Designing a nanobody against an HPt domain-containing protein

The target is an HPt domain-containing protein from Thermodesulfobacteriota, possibly a single domain of it: MTDLSLSDRVEIHVRDFYQLPVEKVAVMLPTFLAVLKNHLNDLETALDGGDLIGIGRVGHTLKGALLNLGLAEIAEIAASIEREGKLGGENFDFTEAVSRLKVELQEIL

The starting binder is a nanobody (VHH): QVQLVESGGALVQPGGSLRLSCAASGFDLGGLGTRWYRQAPGKEREWVAGMAYFFSFTSYEDSVKGRFTISRDDARNTVYLQMNSLKPEDTAVYYCNVPYRRDYWGQGTQVTVSS

In silico complex, binder last:
């Protein structure tokens, strides 16, 4: 079965990794997602400001948060943003990468 | 290379305290979740505590709740397990675990609680 929703994947990961009852995950998950959304907003702010160091730092933060939610493949987008922000970003389309993150996460944000 | 190294295990008397360390190298802990497990002789490895750092959340196995505290020092890239009011049943090898691309485990550190 390859049709687990993104929301289901996150719930299962959080439950299993932190050994929580299902009902507790349901109560806490909206808080986790709100934190993720705030970090995505911070990334957009850094992008709008042209702050490559800031973009890299927020990319690092998003990578960690996405890994914490069990979203390793989506975290690779954030990892690219982190890396390219630290390296100066030549030939890297940050706007496109941030847009892909937003699309990948829209089901849960 | 990604590495986790546990330290701080020792022989202590019942009622004593220890702080275990789990130092990460080859990557930044960042927002990654961290867990502690333990394995007593002849038993299966059991979950002890978990921390979702970016979400300001910790959870503990019932038998250690109130006695153990998981924490983190970003400057040292290290996770800690503060263990207070230690009991003989806390005797085990303690492991830290981090899900960086795959589950990484340290080598373990021995805690022995005995008079």
């Amino acid at each position: 079965m390859t049709d687990l929703s993104l929301s289901d994947r996150v719930e299962i990961h959080v439950r299993d990794f932190y050994q929580l009852p299902v009902e507790k995950v349901a109560v806490m998950l909206p808080t986790f997602l709100a934190v993720l959304k705030n970090h995505l907003n911070d990334l957009e702010t850094a992008l709008d400001g042209g702050d490559l160091i800031g973009i890299g730092r927020v990319g690092h933060t998003l990578k960690g948060a996405l890994l914490n939610l069990g979203l390793a493949e989506i975290a690779e987008i954030a990892a690219s943003i982190e890396r390219e922000g630290k390296l100066g970003g030549e030939n890297f389309d940050f706007t496109e990468a941030v847009s892909r993150l937003k699309v990948e996460l829209q089901e849960i944000l | 290379q990604v590495q986790l190294v546990e330290s701080g295990g020792a022989l202590v008397q019942p009622g004593g305290s220890l702080r275990l360390s789990c130092a990460a190298s080859g990557f930044d802990l960042g927002g990654l979740g961290t867990r502690w497990y333990r394995q007593a002789p002849g038993k299966e490895r059991e979950w002890v505590a978990g921390m979702a750092y970016f979400f300001s959340f910790t959870s503990y196995e019932d038998s250690v709740k109130g006695r153990f505290t998981i924490s983190r020092d970003d400057a040292r890239n290290t996770v800690y397990l503060q263990m207070n009011s230690l009991k003989p049943e806390d005797t085990a090898v303690y492991y830290c675990n981090v899900p960086y691309r795959r589950d990484y485990w340290g080598q373990g550190t021995q805690v022995t609680v005995s008079s």

Residues are numbered sequentially along each chain, not by an antibody scheme. All structures and binding effects here are model predictions, and experiments might show something different.

The site is mostly helical. One part presents the target's aromatic Phe17 and Tyr18, followed by a loop carrying Gln19 and Leu20. Another offers its nonpolar Met28, Phe32 and Val35, and a third runs from Lys63 through Leu67 and Asn68 to Ala79. In the starting complex, the binder's CDR1 loop meets target Phe17, Leu67 and Asn68, while CDR2 spreads Phe54, Phe55 and Phe57 over largely hydrophobic surface. CDR3 places Pro99 against target Phe17 and pairs Arg101 with target Glu76. Each round makes one replacement in the parent, meaning the best binder design so far.

1. Replacing Ala52 with Ser in CDR2 is predicted to strengthen binding, and the variant becomes the parent. Alanine rests against target Tyr18. Serine keeps that contact and adds a hydrogen bond to target Asn68, which also gains a bond to the backbone of binder Gly33. A plausible reading is that serine brings a polar group to the asparagine while staying small enough to let the neighbouring backbone sit close.

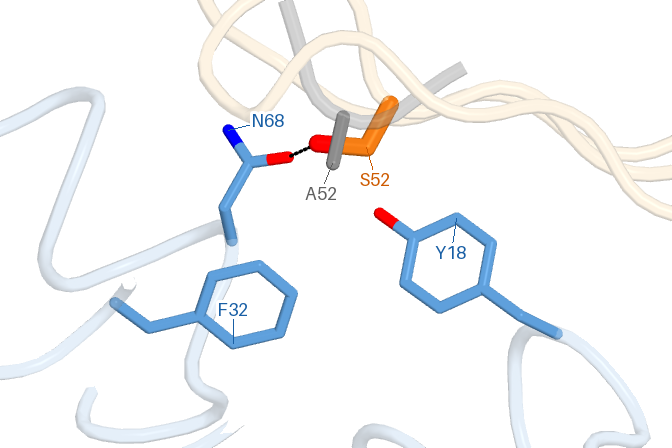
Ala52 to Ser, with the old side chain in gray, the new one in orange, and target Tyr18, Phe32 and Asn68 in blue. The close-ups each come from a single predicted structure, whose polar contacts are dashed; the discussion ignores those that don't recur across predictions.

2. Ser52 to Tyr is expected to reduce affinity greatly, so serine stays. Where serine touches target Tyr18 and bonds to Asn68, the tyrosine variant cannot be placed on the target with confidence. Both side chains carry a hydroxyl, but tyrosine holds it at the end of a large ring, for which there is probably no room.

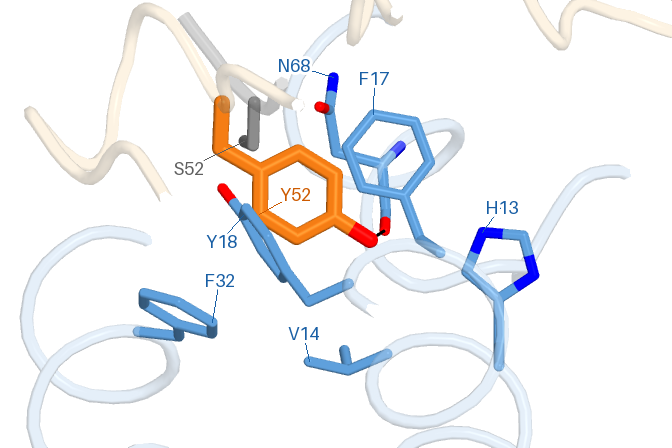
Ser52 to Tyr, shown with target residues including Phe17, Tyr18 and Asn68.

3. In CDR3, Tyr100 to Ala is predicted to weaken binding and is not kept. The tyrosine lies against target Leu67, whereas alanine only grazes it. Removing the ring likely leaves this hydrophobic side chain less well covered.

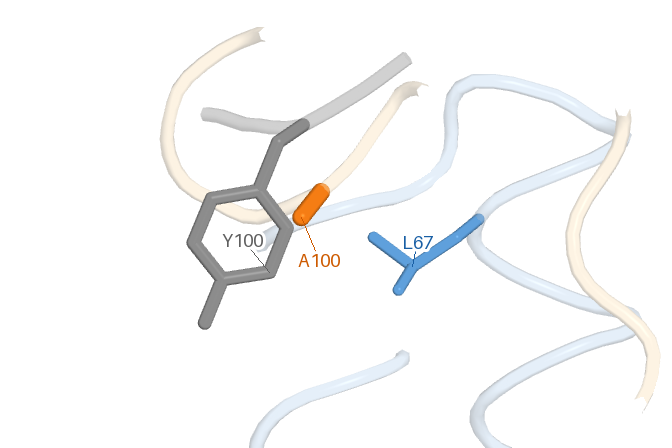
Tyr100 to Ala beside target Leu67.

4. Arg35 to Gln, in CDR1, is predicted to weaken binding sharply, and the parent stands. Arginine lies against target Phe17, and no reliable binding arrangement emerges with glutamine. The long chain and flat, charged tip of arginine suit an aromatic neighbour, and a shorter, neutral amide may be a poor substitute.

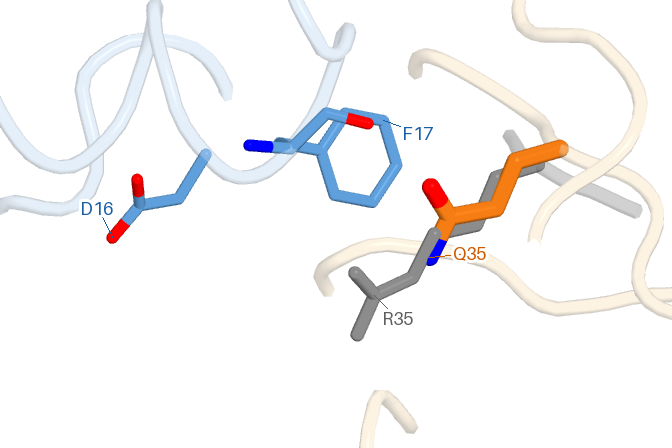
Arg35 to Gln with target Asp16 and Phe17.

5. Changing Gly31 to Phe in CDR1 is expected to reduce affinity, so glycine remains. The backbone hydrogen bond to target Asn68 survives, and the new ring reaches target His60, Lys63 and Gly64. Elsewhere, binder Ser59 settles against target Tyr18, while binder Phe57 loses target Phe32. The added contacts evidently do not pay for the change, perhaps because the ring shifts how the binder sits or restricts a flexible loop.

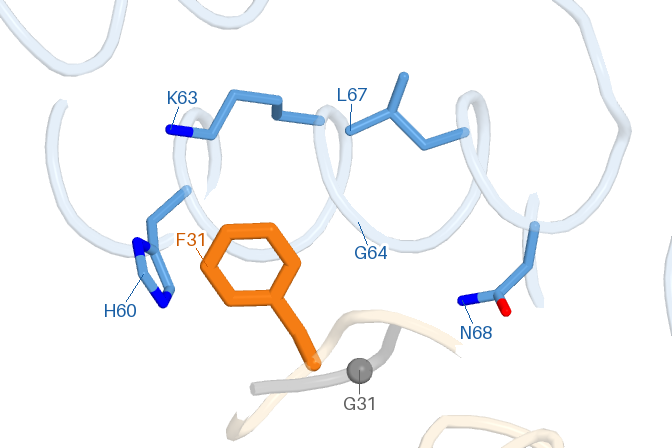
Gly31 to Phe, with target His60, Lys63, Gly64, Leu67 and Asn68.

6. With Gly33 to Tyr, also in CDR1, binding is predicted to weaken greatly, and the replacement is dropped. Glycine bonds through its backbone to target Asn68, but the variant has no dependable placement. A backbone that approaches the target so closely probably leaves little space for a side chain.

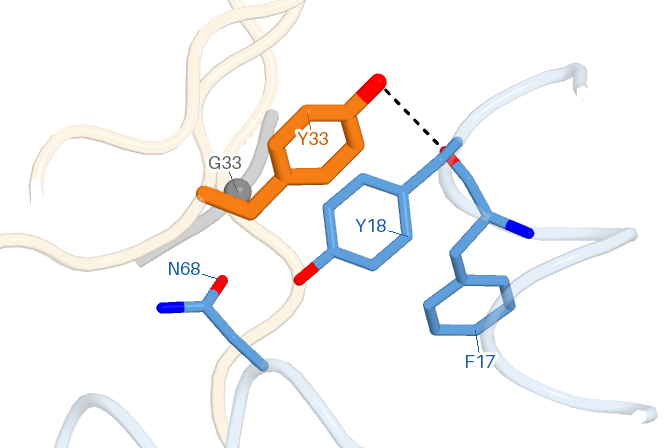
Gly33 to Tyr near target Phe17, Tyr18 and Asn68.

7. Arg35 to Trp is expected to reduce affinity by a wide margin, leaving the parent unchanged. An indole could in principle stack with target Phe17, the ring that arginine contacts, yet the modelled complex becomes uncertain. Tryptophan may be too broad and rigid here, and it also lacks the positive charge.

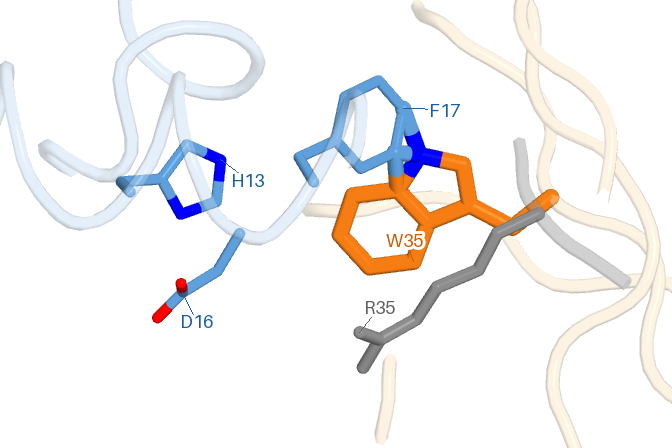
Arg35 to Trp with target His13, Asp16 and Phe17.

8. Asn97 to Thr, in CDR3, leaves predicted affinity essentially unchanged, and the parent keeps asparagine. Either residue only brushes target Phe17. Binder Arg35 gains a salt bridge to target Asp16, while binder Ser52 loses its bond to target Asn68 and binder Phe54 leaves target His39 and Thr61. These gains and losses may roughly cancel.

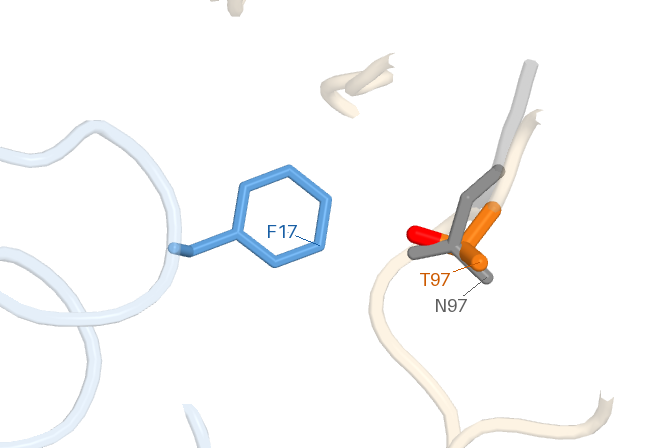
Asn97 to Thr beside target Phe17.

9. Arg35 to Leu is predicted to weaken binding severely and is set aside. Leucine could offer target Phe17 a nonpolar surface in place of arginine's, but the variant finds no convincing fit. This suggests that hydrophobicity alone is insufficient, and that arginine's reach or charge matters.

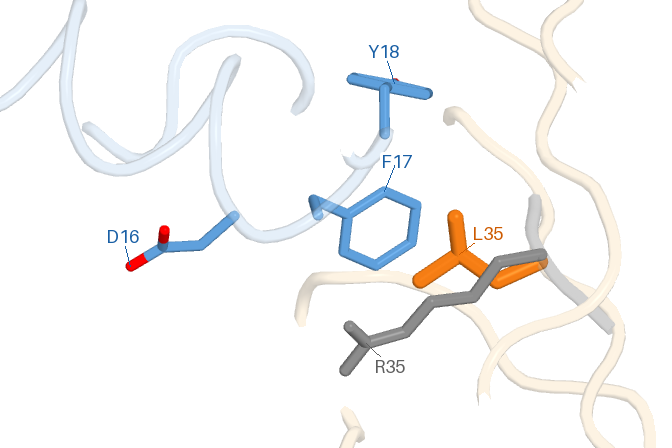
Arg35 to Leu, with the variant laid onto the earlier design's pose beside target Asp16, Phe17 and Tyr18.

10. For Ser52 to Thr, the expectation is a large reduction in affinity, so serine is retained. Threonine has a hydroxyl that might bond to target Asn68 as serine's does, yet the binder's position becomes unreliable. The difference is a single methyl group branching close to the backbone, which suggests a very tight space beside target Tyr18 and Asn68.

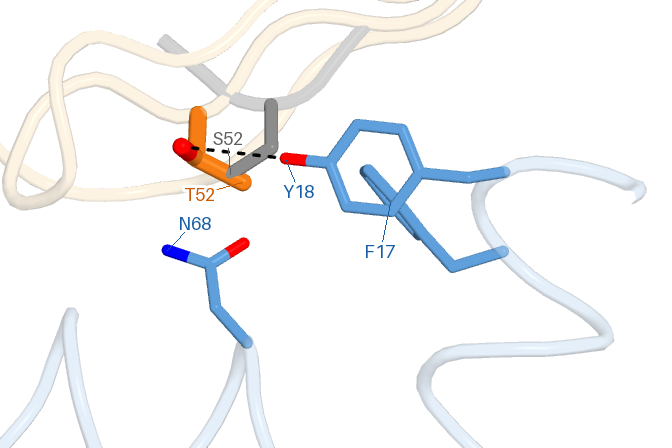
Ser52 to Thr with target Phe17, Tyr18 and Asn68.

11. Gly33 to Lys is expected to reduce affinity steeply and is not carried forward. The parent's backbone bond to target Asn68 gives way to a complex too uncertain to interpret. Lysine is much more flexible than tyrosine, but it likely still needs space that is unavailable, and burying its charge would add a cost.

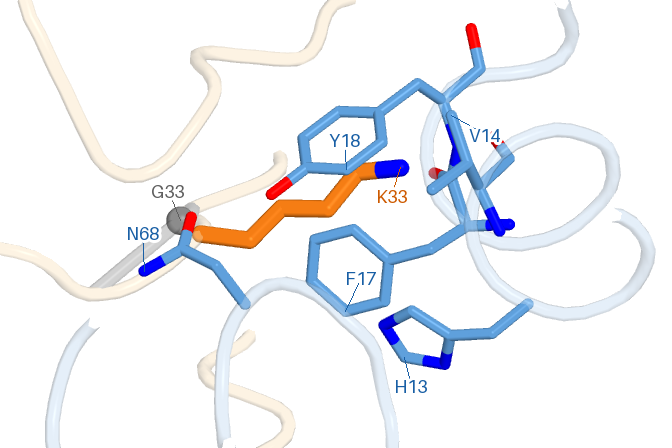
Gly33 to Lys, with the variant overlaid on the earlier design's pose near target His13, Val14, Phe17, Tyr18 and Asn68.

12. In CDR2, Phe57 to Ile is expected to enhance affinity, and it joins Ser52 in the new parent. Phenylalanine contacts target Tyr18, Leu20, Met28 and Phe32, and isoleucine keeps all but Leu20. Target His13 gains a contact with binder Pro99 and a hydrogen bond with binder Arg102, while binder Phe54 loses target Val35 and His39. The smaller, branched side chain still suits this hydrophobic patch and may let the binder settle more comfortably, though no single contact clearly explains the gain.

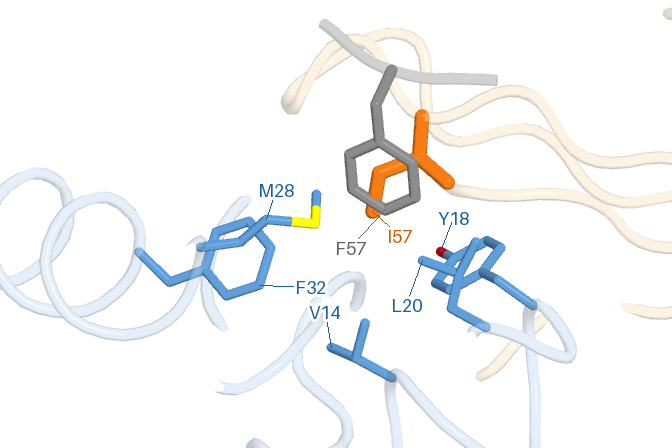
Phe57 to Ile among target Val14, Tyr18, Leu20, Met28 and Phe32.

13. Tyr100 to Asp is predicted to weaken binding, so tyrosine stays. In this parent the ring makes only glancing contact with target Leu67. Aspartate holds no lasting contact at all, and the bond from binder Arg102 to target His13 disappears. A short, charged side chain is a poor partner for leucine, and the ring may also help to position CDR3.

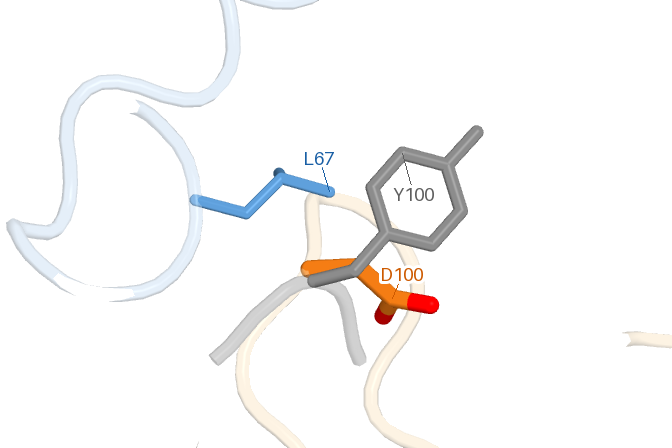
Tyr100 to Asp beside target Leu67.

14. Turning Arg35 to Glu is expected to reduce affinity drastically, and the parent is retained. Arginine lies on target Phe17, whereas the glutamate variant yields no trustworthy complex. Reversing the charge near target Asp16 could cause repulsion. Since neutral Gln, Trp and Leu also fare badly, however, the broader inference is that this position needs arginine's combination of shape and charge.

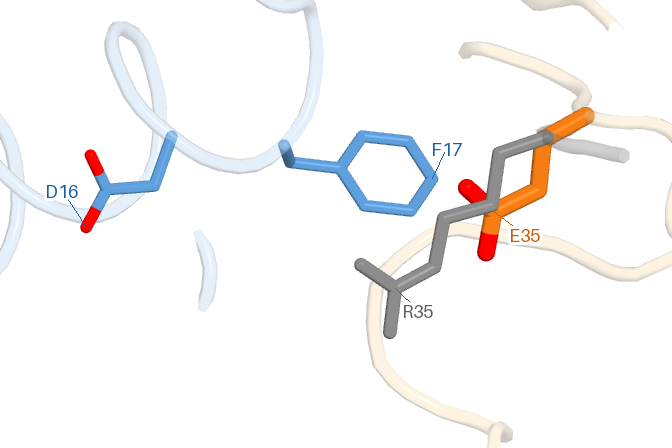
Arg35 to Glu with target Asp16 and Phe17.

15. Asp28 to Gly, in CDR1, is predicted to weaken binding greatly and is discarded. Aspartate only skims target His60, and glycine has no stable contact. In CDR3, binder Pro99 and Arg102 both lose their hold on target His13. The local contact does not explain so large an effect; one possibility is that glycine loosens a loop whose shape matters.

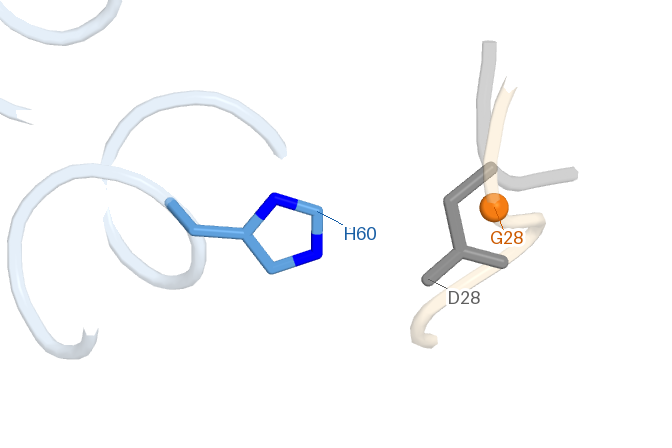
Asp28 to Gly near target His60.

16. Gly33 to Leu brings a large predicted weakening of binding, so glycine is kept again. The variant cannot be positioned reliably, leaving the fate of the backbone bond to target Asn68 unknown. Aromatic, charged and aliphatic replacements now share an outcome, which points to a lack of room or to a backbone conformation that favors glycine.

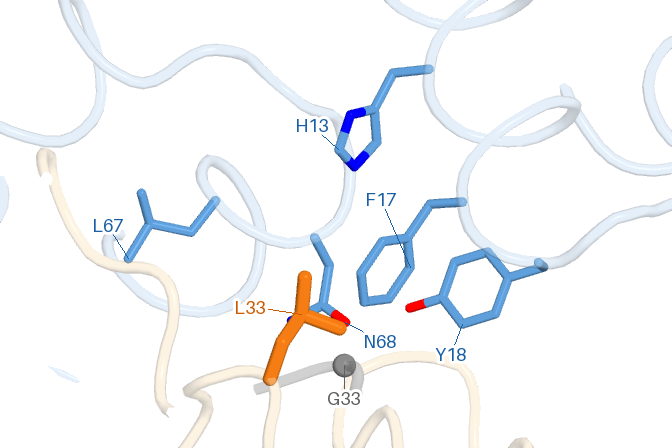
Gly33 to Leu with target His13, Phe17, Tyr18, Leu67 and Asn68.

17. Next door, Leu32 to Arg is expected to reduce affinity sharply, and the parent stays as it is. Binder Leu32 makes a hydrophobic contact with target Leu67, while the arginine variant has no well-defined docking. A longer, charged side chain probably disrupts this pairing of leucines.

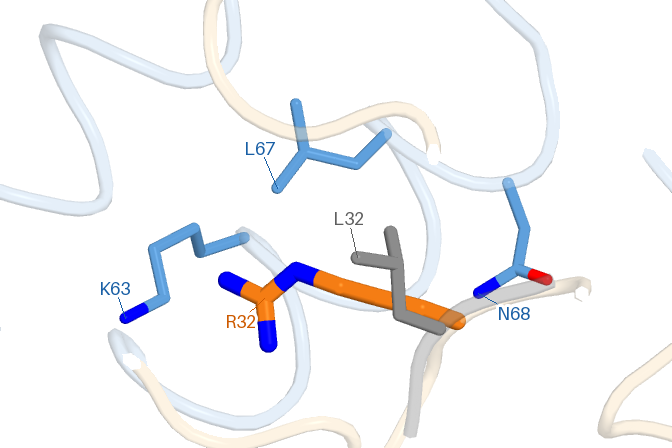
Leu32 to Arg, with the variant laid onto the earlier design's pose beside target Lys63, Leu67 and Asn68.

18. Arg101 to Phe, in CDR3, is predicted to strengthen binding and is carried into the parent. Although arginine pairs with target Glu76 in the starting design, it has no persistent contact by this stage. Phenylalanine nestles against target Lys63, Leu67, Ala75 and Glu76; even the charged members of that group offer nonpolar carbon chains. Binder Ile57 also reaches target Leu20, while binder Ser52 loses its bond to target Asn68 and binder Phe54 leaves target Thr61 and Gly64. Burying the new ring appears to outweigh those losses.

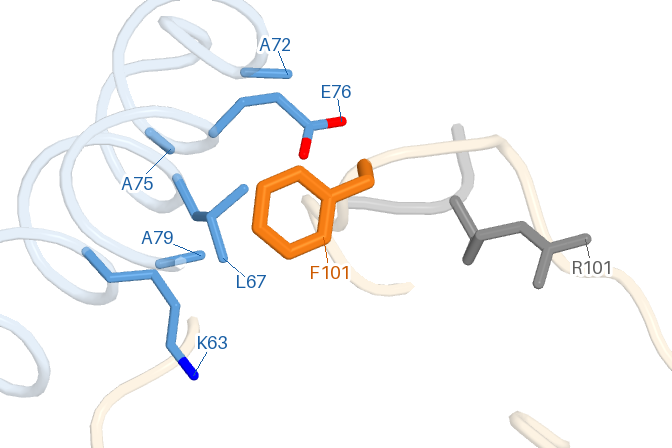
Arg101 to Phe, with the old binder laid onto the new pose among target Lys63, Leu67, Ala72, Ala75, Glu76 and Ala79.

19. Tyr100 to Asp, now made beside Phe101, is expected to reduce affinity greatly and is not adopted. Aspartate touches target Leu67 as tyrosine does, but binder Pro99 loses that leucine and binder Phe101 loses target Lys63 and Ala75. Binder Phe54 regains target Thr61 and Gly64, and binder Phe55 picks up target Val35, without making up the difference. The penalty is larger than in round 13, possibly because tyrosine now supports the seating of Phe101 too.

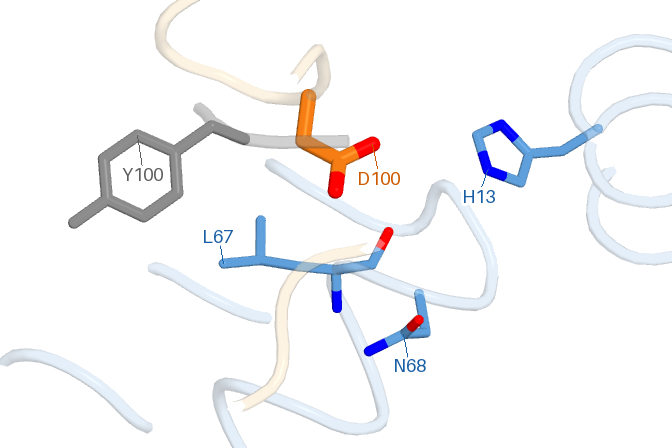
Tyr100 to Asp with target His13, Leu67 and Asn68.

The best design overall comes from round 18 and combines Ala52 to Ser, Phe57 to Ile and Arg101 to Phe. It is predicted to bind far more strongly than the starting nanobody, and its interface is modelled with confidence.

Its sequence is: QVQLVESGGALVQPGGSLRLSCAASGFDLGGLGTRWYRQAPGKEREWVAGMSYFFSITSYEDSVKGRFTISRDDARNTVYLQMNSLKPEDTAVYYCNVPYFRDYWGQGTQVTVSS

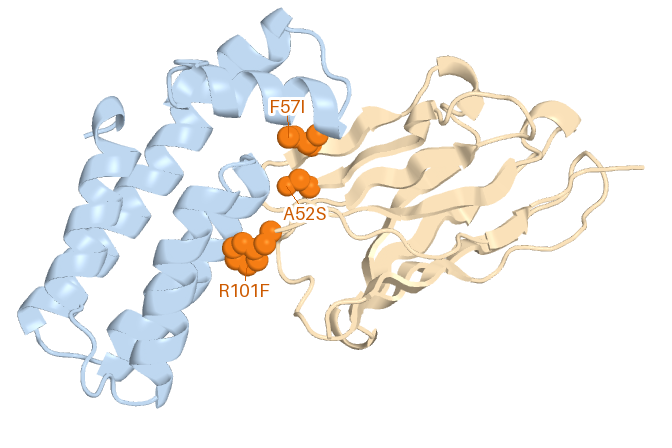
The whole final complex, with the target in pale blue, the binder in pale orange and the side chains that differ from the start as orange spheres.

What does this target want from a binder? Around its Asn68, the predictions favor a close approach by small residues. Binder Gly31 and Gly33 bond to that asparagine through their backbones, and Ser52 fits against target Tyr18. Serine is preferred there even though its own hydrogen bond is absent from the final model. Along the target's Asp16 to Gln19, the predictions favor binder Arg35, which forms a salt bridge with Asp16 and lies on Phe17. Binder Trp47 and Ser59 add hydrogen bonds to the target backbone, although no round tests them.

Elsewhere the predictions favor hydrophobic side chains. Binder Leu32, Pro99, Tyr100 and Phe101 gather around target Leu67, with the phenylalanine extending to target Ala75 and Glu76. Binder Ile57 covers target Tyr18, Leu20 and Met28, beside the binder's untested Phe54 and Phe55. The changes to avoid, on these predictions, are added bulk at binder positions 31, 33 and 52, loss of Arg35, a charged residue in place of Leu32 or Tyr100, removal of the Tyr100 ring, and glycine in place of Asp28.